The target is an alpha/beta hydrolase family protein from Hyphomicrobiales.

Target sequence: MLYEILYPVIYLRSFARIRNARPEPQLAQFRSLKSRLRRLDIHALTAISPFAGAWLALHRFERTSAPARPAGASQPIDRIIQTEKGRLAVRFSGDERAKRVLLIHGWNADSSMILPLVTALTQNGFRVIYPDLPGDGASTSKPMSFHEKGRMIARYCAVYGPFDCVIGHSAGGLIAAIALEEGLQAHRLVTICAPQSLTSLLQAYLVQTGAPERLQHVISHAYRRLRRCSPCDAGHSTFARFQDKLLVIHANSDWQVLVEEAYSIVTSAPQAKAMFLDDCNHRSILGHPSLVEGIAAFLGGYPETARWADADAV

Starting minibinder sequence: SEEKEERKKRIKNLQIGIPIYTSQLIEALEEKKDNGDDDDDIDEEIEELISIIKLLAEDLIELLKEQAKD

Co-folded model of the target and the binder:
Amino acid sequence: MLYEILYPVIYLRSFARIRNARPEPQLAQFRSLKSRLRRLDIHALTAISPFAGAWLALHRFERTSAPARPAGASQPIDRIIQTEKGRLAVRFSGDERAKRVLLIHGWNADSSMILPLVTALTQNGFRVIYPDLPGDGASTSKPMSFHEKGRMIARYCAVYGPFDCVIGHSAGGLIAAIALEEGLQAHRLVTICAPQSLTSLLQAYLVQTGAPERLQHVISHAYRRLRRCSPCDAGHSTFARFQDKLLVIHANSDWQVLVEEAYSIVTSAPQAKAMFLDDCNHRSILGHPSLVEGIAAFLGGYPETARWADADAV
Amino acid sequence: SEEKEERKKRIKNLQIGIPIYTSQLIEALEEKKDNGDDDDDIDEEIEELISIIKLLAEDLIELLKEQAKD
């Protein structure tokens, strides 16, 4: 109840900070001059139909560019699963008898981004299962909604569980939450620099890509109509359900996903554990020494050495 | 009513917009015919245009059905 009263203020502050944030070089995506000249003008379309404008923004958000990566990302694939939506590539690291962790990469990425964390978890005695999400990496490269990605992870990665933990980086935290809502079995959830909801992530995307401001008020409704799923529910309901089985980790200086997103998660799950790390950012947190130490302690390794805080410490 | 005036404005905007996007689709299909299958950017544009035209047409049909009830 108090969160709902304060949400408009928290949202407006987060929105303004994202608008004023300097764009990361990777967010100023390079496209050929020919490609930029050919792109449909989302402003003109939105003026005709805000719903069609929202469709176009969502379509472009869901069409990631990561699959065209060079052959340098040549890590062997341990398993290819044939699904009704195409191939799902899965990799394993660590001892088969160890505690099992499902590790989910973020938006517009593949499993190569999370390799520092895979290595660190393996060295700390965990069995890591890490897919390329549907639509990304070595998996079939068709665009898919976040809810569809989560359902596919829940359906096709269940055979490698039950998991001691699911860990999601960035948007992978939302996909992890959806997979858990869809029946994936895990004892604990860890989010690393995750947005509080898919609505929040889509709204940040609209700002960072210069979409019409009108779409800020339309995108959540449009997603619900087009995908027949709520972009708010999976994040918040799952986080609230997990409570003390949830660890929220965030970089204090994260400019891609503001740390206020993590504050919002822990506000909705007051018994969650939280770690806020300095001297890292959205991506470099994956190699931060305290990250794997905190995760290991949370999973029952070394509780006395953990550096996490209660939700109300923030 | 104010709702009826907003509906009329939306219908007019769709009647103007749909032919514009249809012409863009025709041009993109002609360019694809000339360049062959190796242009992923033109394929993406064609996909977007087809989907947009379908959405706009569905909106127009629904608004015309509502107008006919008046």

Every structure and every effect on binding described here comes from computation, not from an experiment.

Problem 1. Each mutant is made from the template, the best binder so far, which for now is the starting sequence. Does the swap N13R, in the binder's first helix, help or harm binding?

Solution. It is predicted to help. The contacts do not explain why: arginine, like the asparagine it replaces, only grazes target A47 and I48. N13R joins the template.

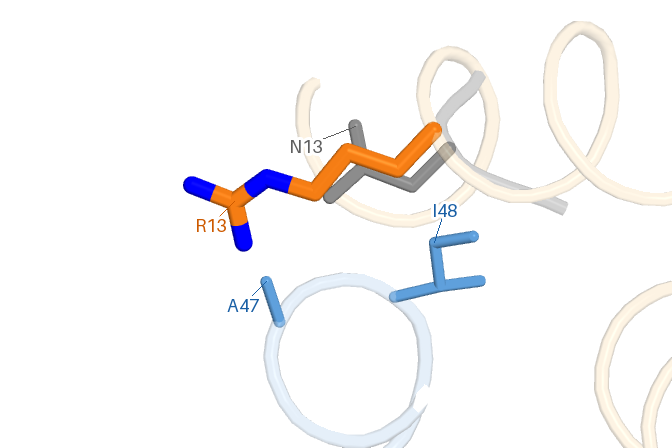
N13R beside target A47 and I48, with the old side chain in gray, the new one in orange and target residues in blue. These views use one predicted model apiece and draw its polar contacts as dashes; the discussion ignores those that don't recur across predictions.

Problem 2. What is the expected binding outcome of Y21R, also in the first helix, relative to the template?

Solution. Binding is likely severely impaired. Binder Y21 rests against target L40, L45 and I48, whereas the mutant cannot be placed reliably on the target. Presumably this hydrophobic patch is a poor home for a charged side chain. The template keeps Y21.

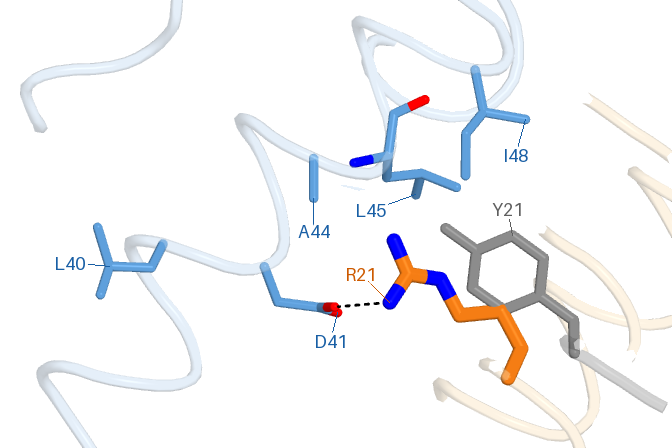
Y21R with target L40, L45 and I48.

Problem 3. Do R13E and E48K, one in each helix, together damage the interface?

Solution. Yes, predicted binding suffers greatly. Binder E48 forms salt bridges with target R38 and R60 and lies against L56 and H59. The mutant docks differently, its E13 meeting target R79 and Y160 and its K48 sitting near the similarly charged target R241. Repulsion between lysine and the original site's arginines is plausible, but neither swap is tested alone. Both are dropped.

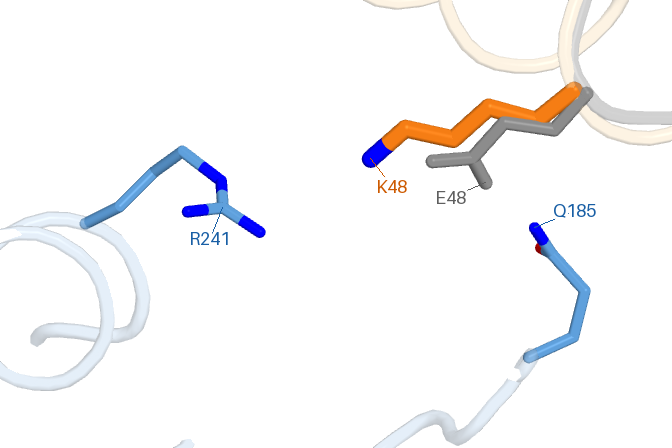
E48K near target Q185 and R241, with the old binder laid onto the new pose.

Problem 4. Does D41Q, in the second helix, help or harm binding?

Solution. Neither, really, according to the prediction. Binder D41 makes a salt bridge with target K34, while glutamine merely brushes target L37 and R38. That bridge seems dispensable in this template, which stays unchanged.

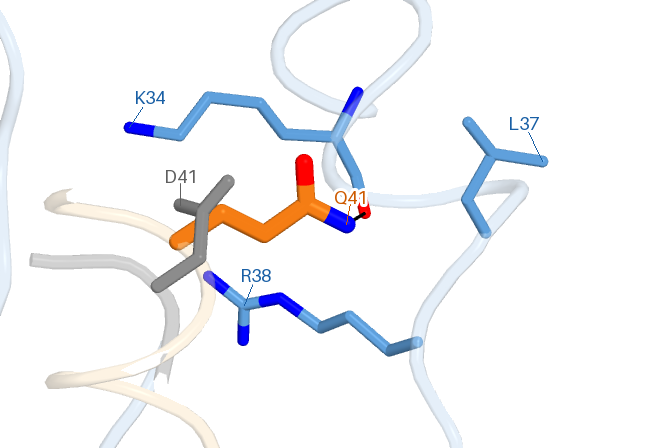
D41Q with target K34, L37 and R38.

Problem 5. How is binding expected to change with S51K and D59T, both in the second helix?

Solution. It is likely impaired. Lysine lies against target W55 as serine does, but threonine gives up aspartate's faint contact with target S49, and binder Y21 loses its packing against target L40. That loosening at the hydrophobic patch may matter, though either swap could be responsible. Neither is kept.

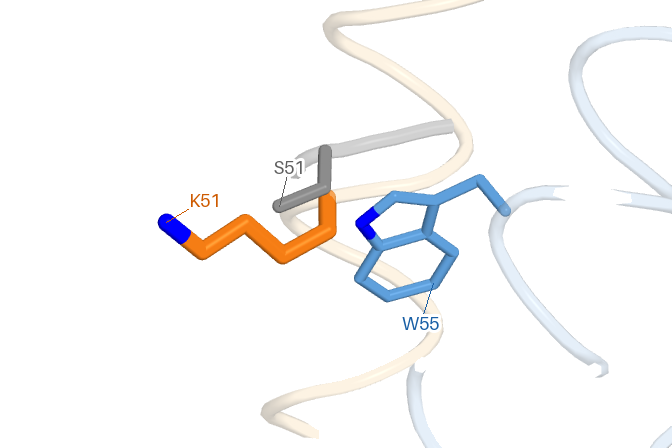
S51K beside target W55.

Problem 6. Would the neighboring swaps S51G and I52V damage the interface?

Solution. No, they likely benefit binding. Glycine only skims target W55, where serine packs, and valine retains isoleucine's contacts with target L45 and W55 but not L56. Elsewhere, binder D41 gains contact with target S35, and binder E44 and E48 gain salt bridges to target R31 and R39, respectively. Smaller side chains may let the helix settle more favorably, although their separate effects are unknown. Both enter the template.

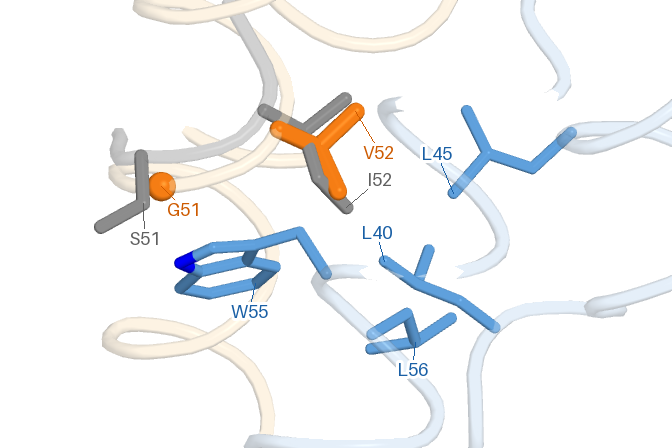
S51G and I52V with target L40, L45, W55 and L56.

Problem 7. Does Y21F help or harm binding?

Solution. It is predicted to harm it. Both rings pack against target L40, L45 and I48, so the contacts leave the cost of removing the hydroxyl unexplained. The template is unchanged.

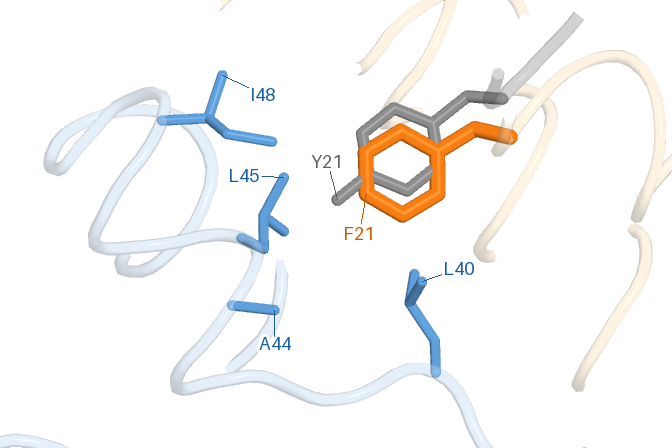
Y21F with target L40, A44, L45 and I48.

Problem 8. What binding outcome is expected from E31D in the first helix with E44F in the second?

Solution. Binding is likely comparable to the template's. The binder shifts, and its residue 31 changes salt-bridge partner from target R38 to R39. Phenylalanine still lies against target R63 but cannot make glutamate's bridges to target R31, R39 and R63. Those bridges appear nonessential, at least alongside E31D. Neither swap is adopted.

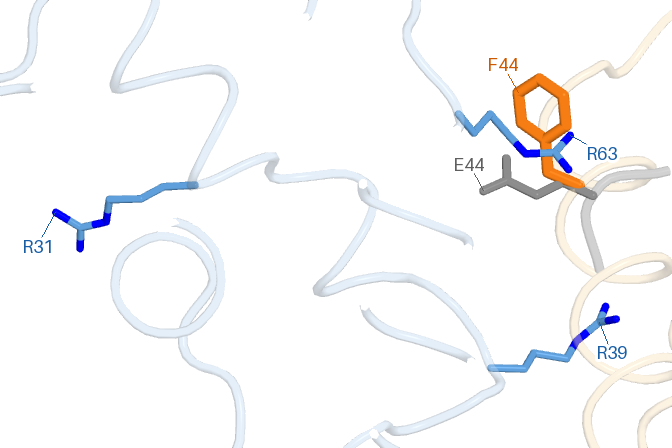
E44F with target R31, R39 and R63.

Problem 9. Do E48F and L49H, in the second helix, damage the interface?

Solution. Yes, binding likely suffers badly, and no dependable bound arrangement emerges. In the template, E48 pairs with target R39 and R60, and L49 rests on target L40. The mutant removes a complementary charge and makes a hydrophobic contact more polar, either of which could account for the result. Both swaps are discarded.

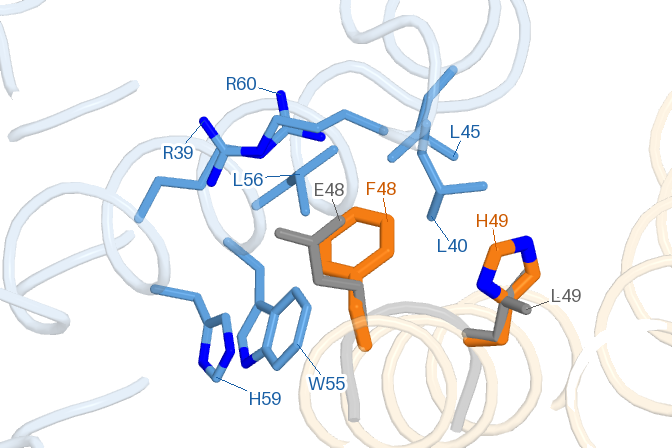
E48F and L49H laid onto the template's pose, near target R39, L40, L56 and R60.

Problem 10. Does L14I in the first helix, combined with E44P, help or harm binding?

Solution. The pair harms predicted binding. Either side chain at binder position 14 just grazes target I48. Proline loses glutamate's bridges to target R31, R39 and R63 and scarcely reaches R63. Since the E44F mutant tolerates losing those bridges, proline's reduced packing or its tendency to disrupt helices is a likelier cause, though L14I may contribute. The template stands.

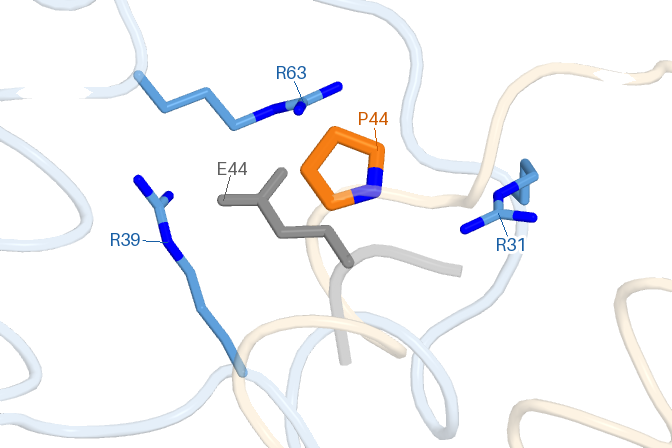
E44P with target R31, R39 and R63.

Problem 11. How should E27D, in the first helix, compare with the template?

Solution. Its binding is likely comparable. Neither side chain holds a lasting contact with the target, and the charge is preserved, so there seems little to disturb. The template retains E27.

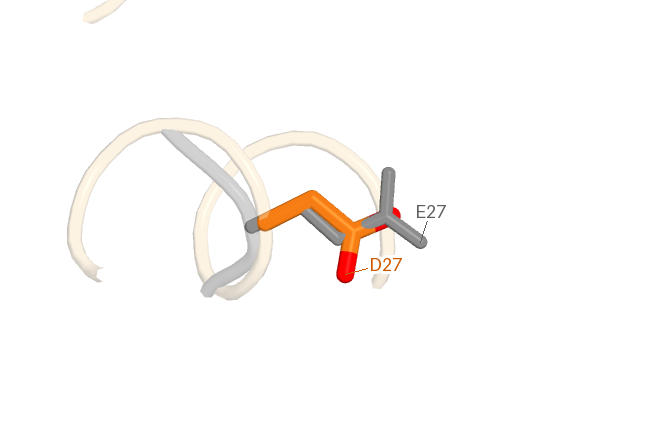
E27D, with no target residue close enough to be drawn.

Problem 12. Would Y21F together with A28V, both in the first helix, damage the interface?

Solution. No, binding likely benefits. Binder F21 keeps the ring's contacts with target L40, L45 and I48, while V28 packs against target R39, where alanine has no stable contact. Binder Q24 and E27 also engage R39, E27 through a salt bridge, although binder E31 lets go of target R38 and binder D41 of target S35. Because Y21F alone does worse on the same template, A28V probably drives the gain, perhaps by supporting the arginine's nonpolar stem. Both swaps join the template.

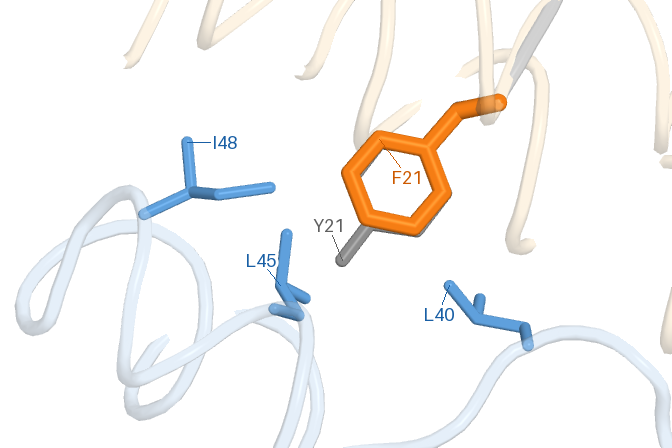
Y21F with target L40, L45 and I48, the old binder laid onto the new pose.

Problem 13. Do E31W and D41E together help or harm binding?

Solution. They are predicted to harm it. In the template, E31 bridges to target R36 and R39, and D41 to target R36 and R38. In the shifted mutant, W31 lies against target K34 and L37, E41 just reaches target Q29, and binder Q24 and E27 lose their packing on target R39. Disruption around this arginine-rich loop probably explains the decline, but the blame cannot be divided. Neither swap is kept.

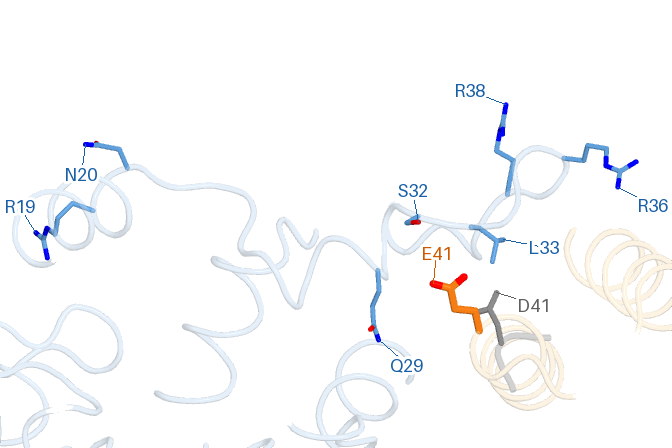
D41E with nearby target residues, including Q29, R36 and R38.

Problem 14. What is the expected outcome of L14V in the first helix with L56Q in the second?

Solution. Binding is likely much impaired, and the mutant finds no convincing position on the target. The old contacts are too light to explain so large an effect: binder L14 brushes target I48, and binder L56 skims target L45, I48, S49 and A52. The leucines might instead support the binder's own fold or shield the hydrophobic patch. Both stay in the template.

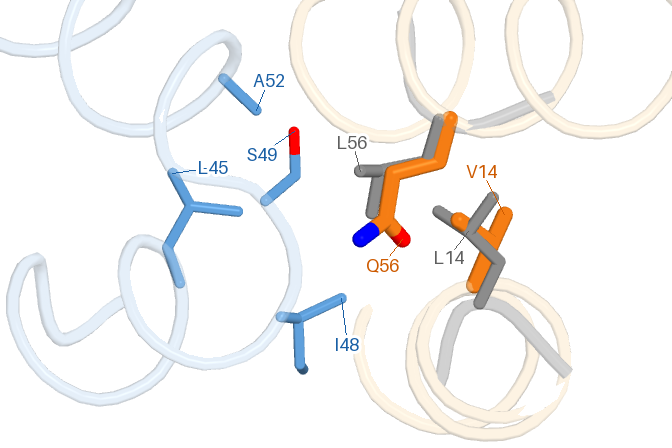
L14V and L56Q laid onto the template's pose, with target L45, I48, S49 and A52.

Problem 15. Does E47A, in the second helix, damage the interface?

Solution. Yes, binding likely suffers. Binder E47 lies against target H59 and pairs with R63, whereas alanine only grazes target W55. The binder also shifts, and its first helix loses contacts with target R36 and R39, suggesting that this glutamate helps position both helices. The template keeps E47.

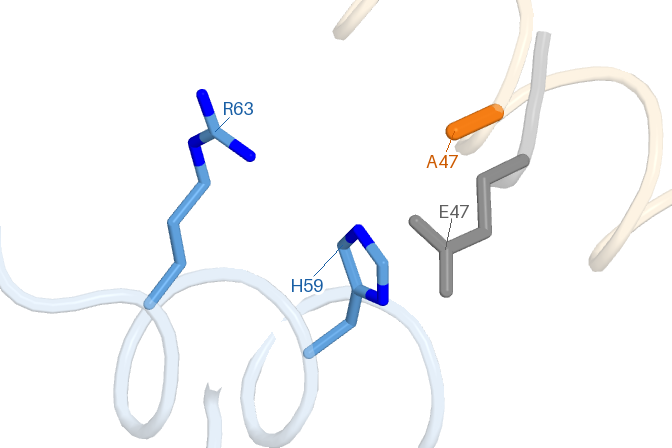
E47A with target H59 and R63.

Problem 16. Does D41H help or harm binding?

Solution. It is expected to harm it. Histidine rests on target K34 but gives up aspartate's salt bridges to target R36 and R38. D41Q is tolerated in an earlier template, where aspartate pairs with target K34, so the charge seems to matter more once it faces the arginines. The swap is dropped.

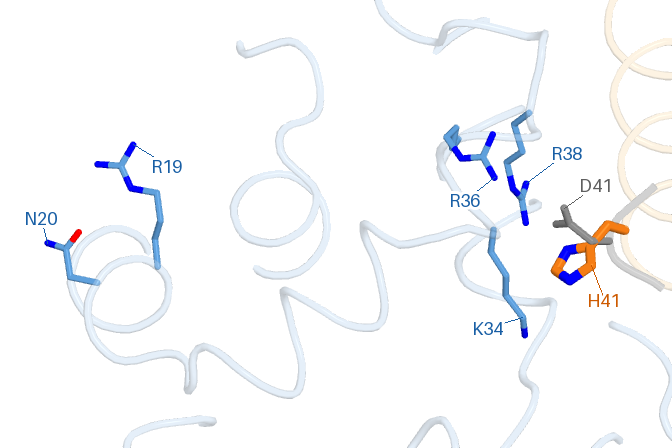
D41H with nearby target residues, including K34, R36 and R38.

The best design overall carries N13R, Y21F, A28V, S51G and I52V. It is predicted to bind far better than the starting binder, with a confidently modelled interface.

Final sequence: SEEKEERKKRIKRLQIGIPIFTSQLIEVLEEKKDNGDDDDDIDEEIEELIGVIKLLAEDLIELLKEQAKD

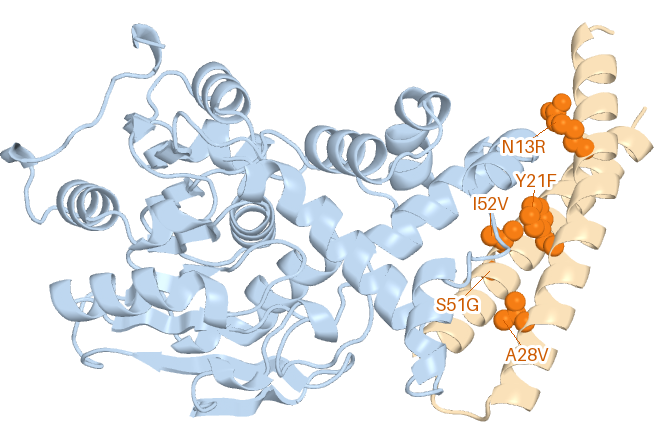
The final complex, with the target pale blue, the binder pale orange and side chains that differ from the start as orange spheres.

Against this target, the predictions favor a hydrophobic patch bordered by acidic side chains. An aromatic ring at binder position 21 covers target L40, L45 and I48, while binder L49 meets target L40, V52 meets L45 and W55, and L55 meets W55. Small residues at binder positions 51 and 52 are favored as a pair, and binder R13 is favored for reasons the contacts do not reveal.

Binder E27, E31, D41, E44, E45, E47 and E48 complement the positive surface formed by target R36, R38, R39, R60 and R63, though E44 appears replaceable in at least one setting. Binder Q24 and a small hydrophobic residue, V28, add packing against target R39.

The predictions argue against arginine at binder position 21, phenylalanine there without V28, and removing the acid at 47 or, once it faces the arginines, at 41. Evidence from paired swaps, which is less certain, also cautions against lysine or phenylalanine at 48, proline at 44, and polar replacements for binder L49 and L56.